# Editing an antibody Fv against a CDI immunity protein

The target is a CDI immunity protein domain-containing protein from Bacillales.

Target sequence: MLIDKQPVIQDFFSFLKSDLLDVLECLSNGEPWQDHMMGYELPEHSEENEFKEGIMIFINTSSYNEIIMKSTDFYDCLKEICVEFIGENPEQKDQVNLLIDKIKVVLNL

Starting binder, with VH and VL each numbered sequentially: VH: QVQLVQSGAEVKKPGASVKVSCKASGYTFLSLQIHWVRQAPGQGLEWMGYIIIVNGDTKYNEKFKGKATMTSDTSASTAYMELSSLRSDDTAVYYCARGIRKTLVLGYWGQGTTVTVSS VL: DIVMTQSPSTLSASVGDRVTITCKASQSISNQLAWYQQKPGKAPKLLISDASELQSGVPSRFSGSGSGTEFTLTISSLQPDDFATYFCQQYGSETLTFGQGTKLEIK

Structure prediction before any mutation:
Amino acid sequence: MLIDKQPVIQDFFSFLKSDLLDVLECLSNGEPWQDHMMGYELPEHSEENEFKEGIMIFINTSSYNEIIMKSTDFYDCLKEICVEFIGENPEQKDQVNLLIDKIKVVLNL
Amino acid sequence: QVQLVQSGAEVKKPGASVKVSCKASGYTFLSLQIHWVRQAPGQGLEWMGYIIIVNGDTKYNEKFKGKATMTSDTSASTAYMELSSLRSDDTAVYYCARGIRKTLVLGYWGQGTTVTVSS
Amino acid sequence: DIVMTQSPSTLSASVGDRVTITCKASQSISNQLAWYQQKPGKAPKLLISDASELQSGVPSRFSGSGSGTEFTLTISSLQPDDFATYFCQQYGSETLTFGQGTKLEIK
């Protein structure tokens, strides 16, 4: 459950919602994503060995914060935000569900 | 090895334009951002802005809006910075740089490109 | 923009000296400050991040301290290779600014 995660994880997924479709598209293509203040990096994109163990997320606002998430935890948190987004944008349900299914394959879950 | 290799020195007349290139290697180019930094002769460092490679979004120092245009070509792993309507006070060394991971700390620098603007 | 003010602008010193360069930010930047060394004709080289974190390959005679608005770079025993210009840089906002630089010259 997202509510049980560290504050940086809760903030990341909360902020992600405003860019959700762009993020889902990048994830479904196995691509990294960021905006000016936050983003993620997939294991295959990292040159740091410890970051290859999972998905790195970061927030760079008044301070820089990064954490490595297990792919399963990242995916579960992503699905929670997708449910909220669909509740607010029900016409997008089929598109979001299609992208989530592709992302499951990309993350080997 | 992270490497940023810039195009060679340019001599231009006032009113012309110049496009400096920065070829990246040794990391996933799409994953990070490229900064541009100016240093006029005998002067300090001035941050010009950066480009986010994955989507092409830019952040400019206000001083250089309208003067500089930053672009990239992901298939060539190359970032570009174009200066328009050159004046003699645009004479400087122009560096491309990359952050350490996703931070704004500039750990990797190109060798610099000298642009000289003279009549 | 956050203005970064370095002092001194020029510093003359001898090999073996302890050297201190200061950098002041116009508003708090927490610990989000970096130090760079630049030699003539070369790109800047990152020495220190997060005010005090020494980068890999940088000699231990370099150290950084400070938080908030006031920051210090110290070279404990100056070597011939250390004569260069030093810049601080803040990254406590989306717009990066550098100090004007401190030229460290041989006495």

All structures here are computer models, and every binding outcome is predicted from them rather than measured.

## Step 1: Lysine in place of VH Leu30

VH Leu30, in CDR-H1, rests against target Glu31 and Pro32. In the lysine variant, predicted recognition of the target is about equal to that of the starting design, which remains the template, the best design so far.

Lys30 forms a salt bridge with target Glu31, but the leucine's packing disappears, as do the polar links from VH Ser31 and Lys102 to target Glu41. Gain and loss probably cancel.

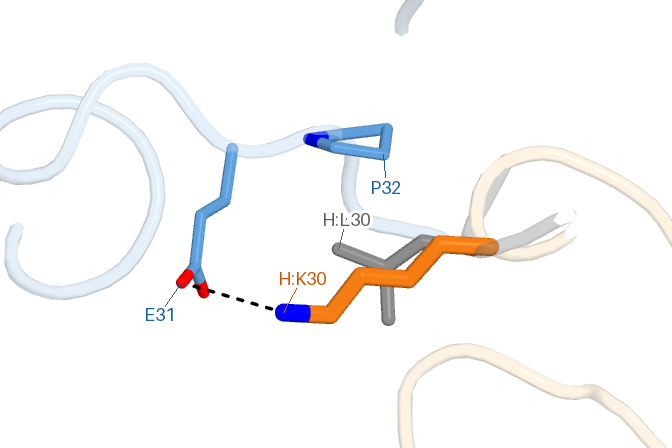
Lysine (orange) in place of VH Leu30 (gray), with target Glu31 and Pro32 (blue). Dashes in these pictures mark polar contacts in a single prediction; the discussion ignores those that don't recur across predictions.

## Step 2: Glutamate in place of VH Thr58, valine in place of VH Lys102

Thr58, in CDR-H2, grazes target His36. Lys102, in CDR-H3, lies against target Met56, Phe58 and Tyr64 and forms a salt bridge with Glu41. Applied to this binder, the pair is predicted to be detrimental to binding, so the template stands.

Glu58 stays peripheral, while Val102 reaches only target Phe58 and Tyr64, and VH Ser31 loses its hydrogen bond to target Glu41. A short, nonpolar valine plausibly leaves that acid without a partner, though either edit may contribute.

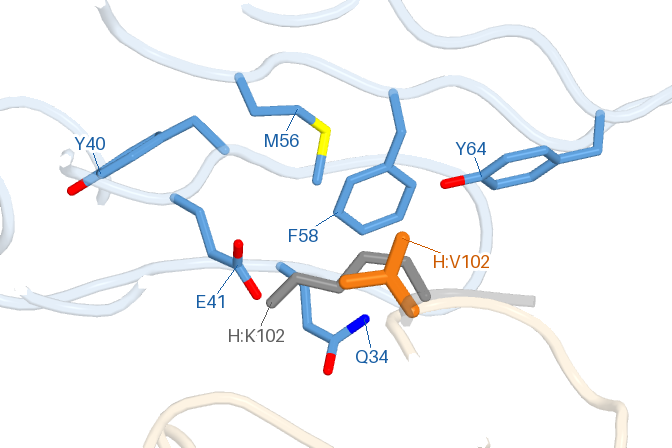
Valine in place of VH Lys102, with target Glu41, Met56, Phe58 and Tyr64.

## Step 3: Histidine in place of VH Lys102

Lys102 pairs with target Glu41 beside Met56, Phe58 and Tyr64. When you put histidine here, predicted affinity rises sharply, and this variant becomes the template.

His102 hydrogen-bonds to target Glu41 and packs against it, Phe58 and Tyr64. The salt bridge, the Met56 contact and the bond from VH Ser31 to Glu41 all go. A compact polar ring probably suits a site that combines an acid with aromatic walls.

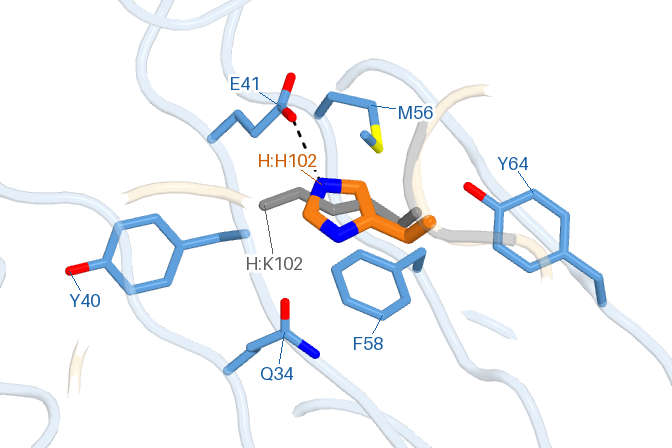
Histidine in place of VH Lys102, with target Glu41, Phe58 and Tyr64.

## Step 4: Alanine in place of VH Ser31, lysine in place of VL Glu53

Ser31, in CDR-H1, sits against target Pro32, while Glu53, in CDR-L2, makes no lasting contact. In this variant, predicted recognition improves over the template, and both edits carry forward.

Ala31 keeps the proline contact, and Lys53 remains unengaged. A methyl group may suit proline better than a hydroxyl that has lost its target partner, or the charge reversal may favor this acidic target from a distance. The effects cannot be separated.

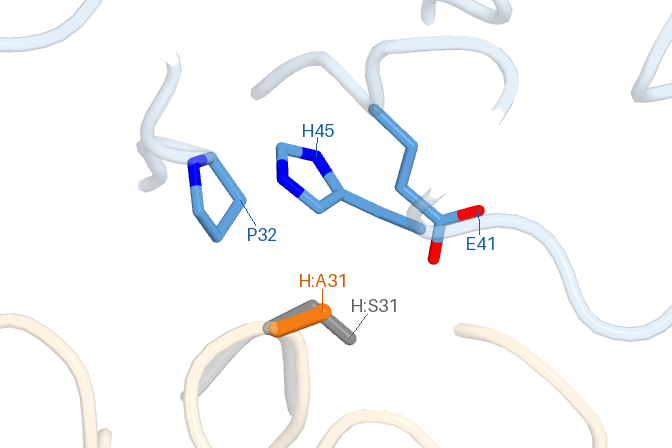
Alanine in place of VH Ser31, with target Pro32, Glu41 and His45.

## Step 5: Tryptophan in place of VH Leu30, serine in place of VH Tyr50

Leu30 contacts target Glu31 and Pro32, and Tyr50, in CDR-H2, packs against and hydrogen-bonds to target His36. Together, the edits are predicted to be detrimental to binding, and neither is kept.

Trp30 touches the same residues as leucine, but Ser50 loses hold of the target. That loss is the likelier cause, despite new contacts from VH Val54, Lys59 and His102 to target Pro32, His36 and Gln34, respectively.

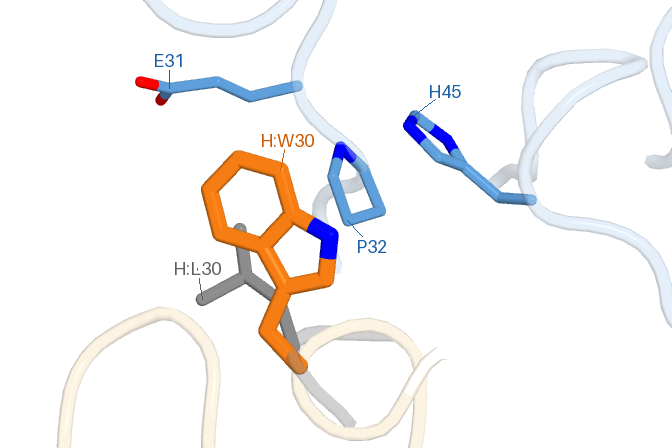
Tryptophan in place of VH Leu30, with target Glu31, Pro32 and His45.

## Step 6: Glutamate in place of VL Gln32

VL Gln32, in CDR-L1, brushes target Ser62 and Ser63. When you put glutamate here, predicted affinity roughly holds, and the template is unchanged.

Glu32 meets the serines just as lightly. Similar shape and uncharged partners probably leave little to gain or lose.

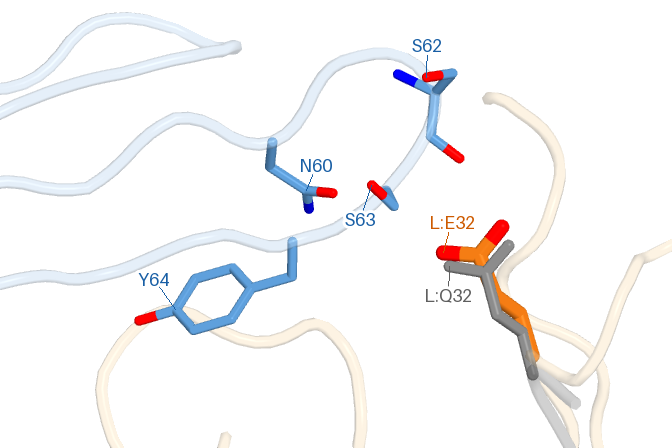
Glutamate in place of VL Gln32, with target Ser62 and Ser63.

## Step 7: Histidine in place of VH Ala31

Ala31 nestles against target Pro32. In the histidine variant, predicted recognition is far poorer than in the template, so alanine stays.

His31 reaches target His45 as well as Pro32, and VH Asn55 bonds to the backbone of target Gln34. However, VH Thr28 leaves target His45, VH Leu30 leaves Glu31, and VH Tyr50 loses its bond to His36. The larger ring seems to push its neighbors out of position.

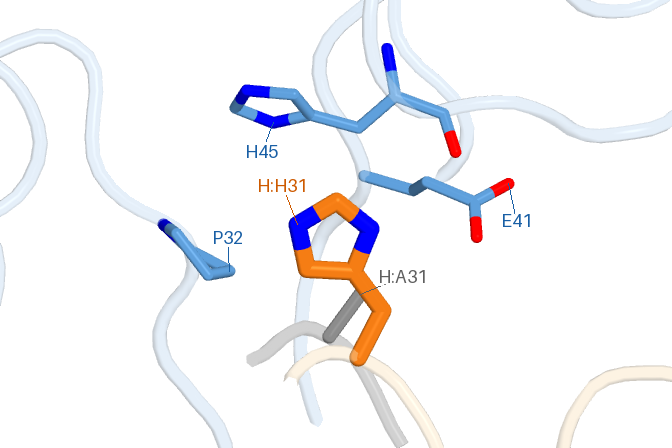
Histidine in place of VH Ala31, with target Pro32, Glu41 and His45.

## Step 8: Glutamine in place of VH Ile52

Ile52, in CDR-H2, lies across target loop residues Gln34, Asp35 and His36. Applied to this binder, glutamine is predicted to be highly detrimental to binding and is dropped.

Gln52 bonds to the backbone of target His36 but packs only against Asp35, and VH Tyr50 loses its grip on His36. The new bond apparently cannot replace the fit of a branched hydrophobic side chain.

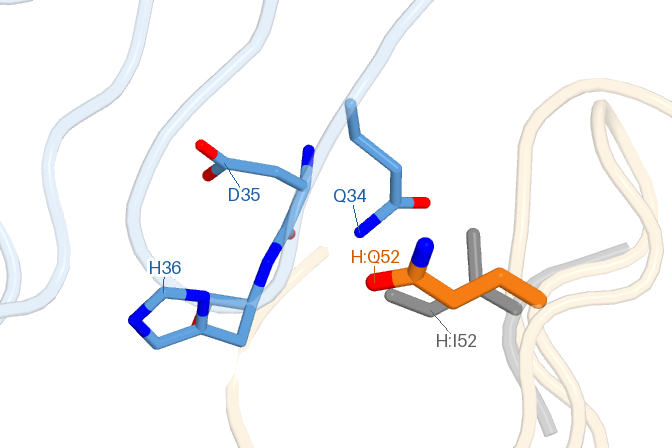
Glutamine in place of VH Ile52, with target Gln34, Asp35 and His36.

## Step 9: Asparagine in place of VH Tyr27

Tyr27, in CDR-H1, only skims target Glu47. When you put asparagine here, predicted affinity falls steeply, and the template keeps tyrosine.

Asn27 grazes target Glu44, while VH Val2 and Thr28 settle against target Glu47. These contacts do not explain so large a loss. The aromatic ring may support the shape of CDR-H1.

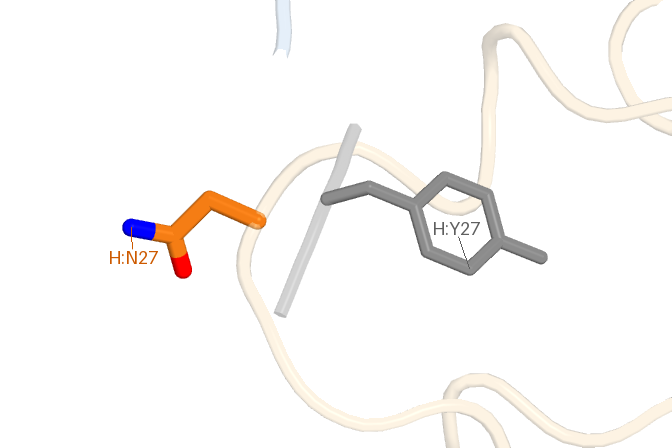
Asparagine in place of VH Tyr27, with the old binder overlaid on the new pose and no target residue near enough to draw.

## Step 10: Arginine in place of VH His102, histidine in place of VL Gln32

His102 bonds to target Glu41 alongside Phe58 and Tyr64, and VL Gln32 lightly meets target Ser62 and Ser63. In this variant, predicted recognition is far poorer than in the template, and both edits are discarded.

The modeled complex is too uncertain to assign new contacts. Arginine may be too long for the histidine's site, but the VL edit could also matter.

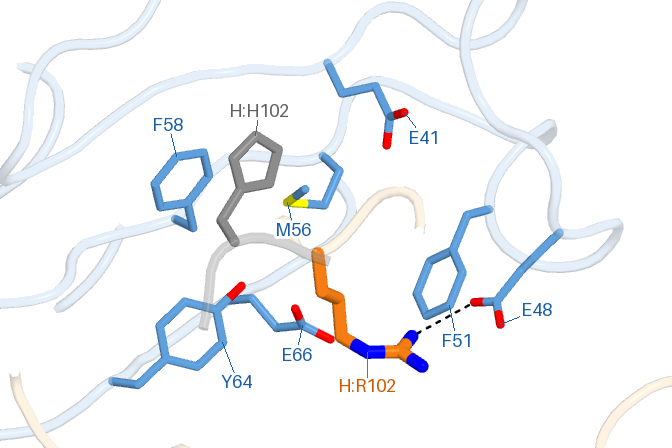
Arginine in place of VH His102, with target Glu41, Phe58 and Tyr64.

## Step 11: Lysine in place of VH Tyr27, asparagine in place of VH Lys59

Tyr27 has marginal contact with target Glu47, as does Lys59, in CDR-H2, with target His36. The pair is predicted to be strongly detrimental to binding, and the template stands.

Lys27 skims target Pro43 through Ser46, and Asn59 disengages. VH Thr28 gains contact with target Glu47, and the VH Ala31 backbone bonds to Gln34, but VH Arg101 shifts its packing from target Phe51 and Glu66 to Glu48. This fits a structural role for Tyr27, although Asn59 may contribute.

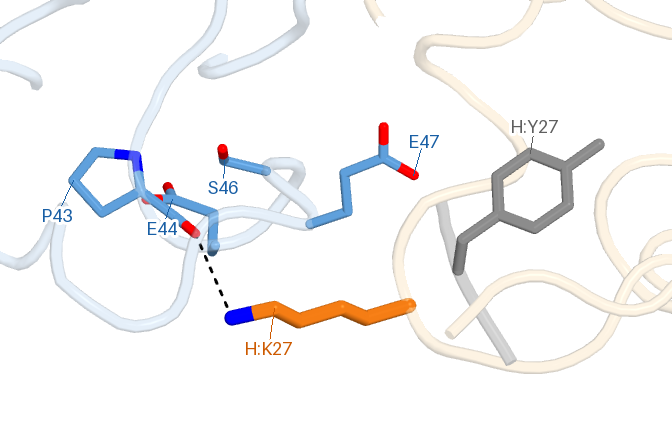
Lysine in place of VH Tyr27, with target Pro43, Glu44, Ser46 and Glu47.

## Step 12: Asparagine in place of VH Thr58, tyrosine in place of VH His102

Thr58 brushes target His36, while His102 engages target Glu41, Phe58 and Tyr64. When you put both edits into the binder, predicted affinity falls, so neither carries forward.

Asn58 remains marginal. Tyr102 retains the histidine's contacts, adds target Gln34 and Met56, and bonds through its backbone to Asn60. VH Ala31 and Gln33 gain bonds to target Gln34, while VH Leu30 leaves Glu31. These mostly richer contacts do not explain the decline; tyrosine may crowd the site.

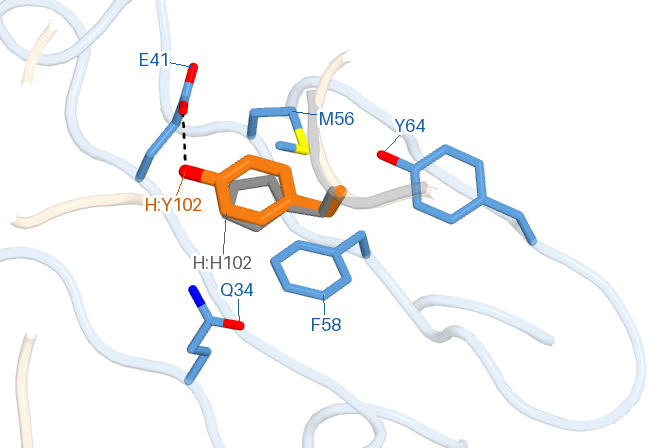
Tyrosine in place of VH His102, with target Gln34, Glu41, Met56, Phe58 and Tyr64.

## Step 13: Isoleucine in place of VH Leu30, proline in place of VH Arg101

Leu30 rests on target Glu31 and Pro32. Arg101, in CDR-H3, lies against target Phe51 and forms a salt bridge with Glu66. In this variant, predicted recognition is far poorer, and the template is retained.

No reliable binding arrangement emerges. Proline is the likelier cause, since it removes the charge and constrains the loop backbone, but neither edit is tested alone.

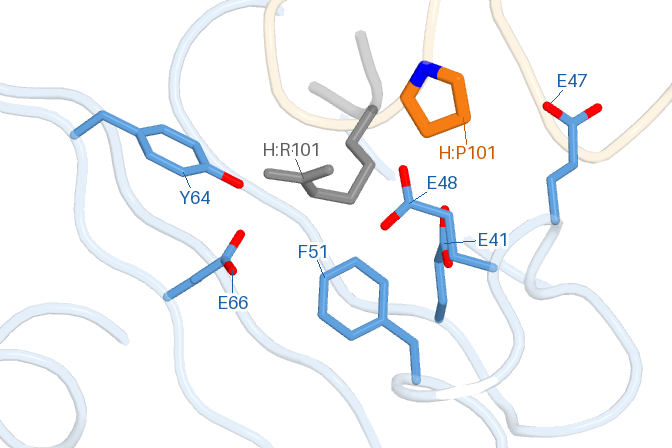
Proline in place of VH Arg101, with target Phe51 and Glu66.

## Step 14: Histidine in place of VH Leu32, arginine in place of VH Leu104

Leu32, in CDR-H1, grazes target Gln34 and Glu41, and Leu104, in CDR-H3, just reaches target Asn60. Applied to this binder, the pair is predicted to be beneficial for binding, and both edits enter the template.

His32 keeps those light contacts and also brushes target Glu47. Arg104 hydrogen-bonds to the target backbone at His36, Asn60 and Thr61, while VH Gln33 and the VH Ala31 backbone bond to target Gln34. Arginine's reach and hydrogen-bond donors offer a plausible explanation, though His32 may help position CDR-H1.

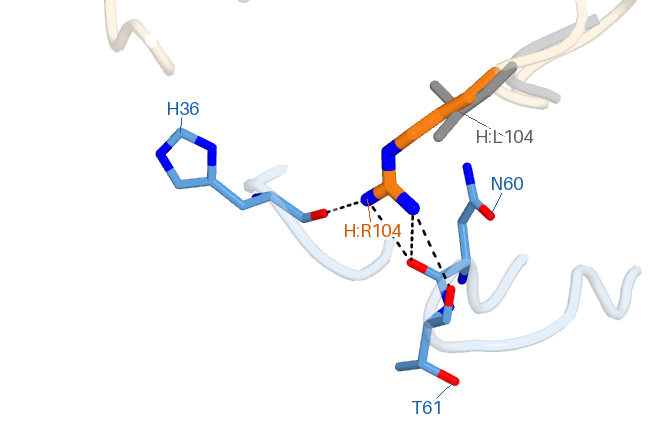
Arginine in place of VH Leu104, with target His36, Asn60 and Thr61.

## Step 15: Isoleucine in place of VH Tyr50, phenylalanine in place of VH His102

Tyr50 packs against and bonds to target His36. His102 bonds to target Glu41 beside Phe58 and Tyr64, and now to Asn60 through its own backbone. When you put both edits into the binder, predicted affinity falls sharply, and the template stays.

Ile50 scarcely reaches target His36. Phe102 keeps the packing and backbone bond and adds target Met56, but cannot hydrogen-bond to Glu41. Losing polar groups at both sites probably matters, in unknown proportions.

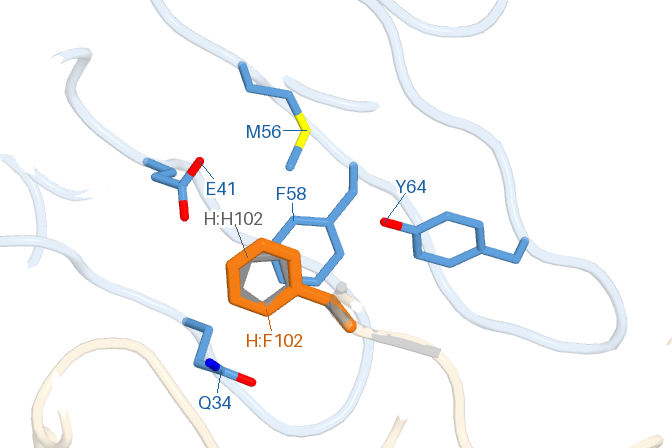
Phenylalanine in place of VH His102, with target Glu41, Met56, Phe58 and Tyr64.

## Step 16: Glycine in place of VH Ala31, leucine in place of VH Gln33

Ala31 sits against target Pro32, and both its backbone and nearby Gln33 bond to target Gln34. In this variant, predicted recognition is about equal to that of the template, which is kept.

Gly31 only brushes target Pro32 and Gln34, and Leu33 replaces a bond to Gln34 with packing. VL Glu94 takes over the contacts of VH Tyr50 with target His36. The exchanges appear to balance.

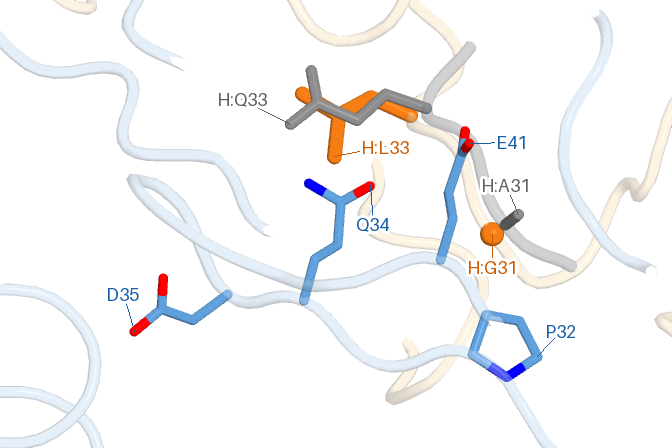
Glycine in place of VH Ala31 and leucine in place of VH Gln33, with target Pro32 and Gln34.

## The resulting design

The best design is the template from step 14, predicted to bind far better than the start. Its edited residues are VH Ala31, His32, His102 and Arg104, and VL Lys53.

Final sequence: VH: QVQLVQSGAEVKKPGASVKVSCKASGYTFLAHQIHWVRQAPGQGLEWMGYIIIVNGDTKYNEKFKGKATMTSDTSASTAYMELSSLRSDDTAVYYCARGIRHTRVLGYWGQGTTVTVSS VL: DIVMTQSPSTLSASVGDRVTITCKASQSISNQLAWYQQKPGKAPKLLISDASKLQSGVPSRFSGSGSGTEFTLTISSLQPDDFATYFCQQYGSETLTFGQGTKLEIK

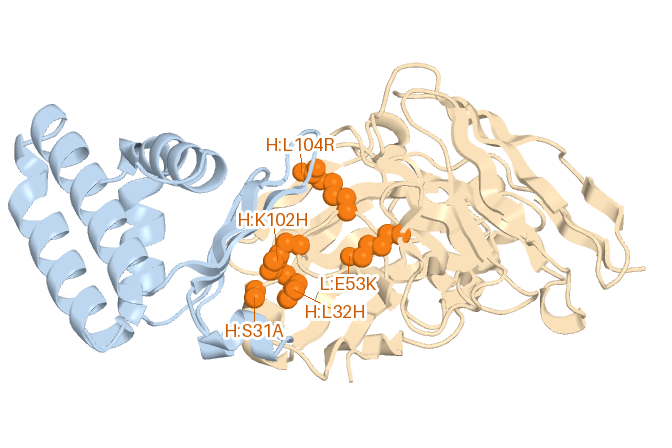
The final complex, with the target pale blue, the binder pale orange and side chains that differ from the start as orange spheres.

## What this target wants from a binder

The predictions favor an interface carried mainly by VH. In CDR-H3, the clearest preference is histidine at 102, a compact ring that bonds to target Glu41 while packing against Phe58 and Tyr64. Arginines flank it: Arg101 pairs with target Glu66, and Arg104, favored together with VH His32, reaches the target backbone. VH Arg98 adds a salt bridge with target Glu47.

Along the target loop from Glu31 to His36, the predictions favor a small residue at VH 31, hydrophobic isoleucine at VH 52, and a partner for target His36 such as VH Tyr50. VH Tyr27 is worth keeping despite its slight contact, whereas VH 30 tolerates lysine and VL 32 glutamate.

They disfavor bulk at VH 31, glutamine at VH 52 and loss of the ring at VH 27. Paired edits also caution against proline at VH 101, serine or isoleucine at VH 50, and valine, arginine, tyrosine or phenylalanine at VH 102. Added contacts alone do not ensure better predicted binding, especially when they displace existing ones.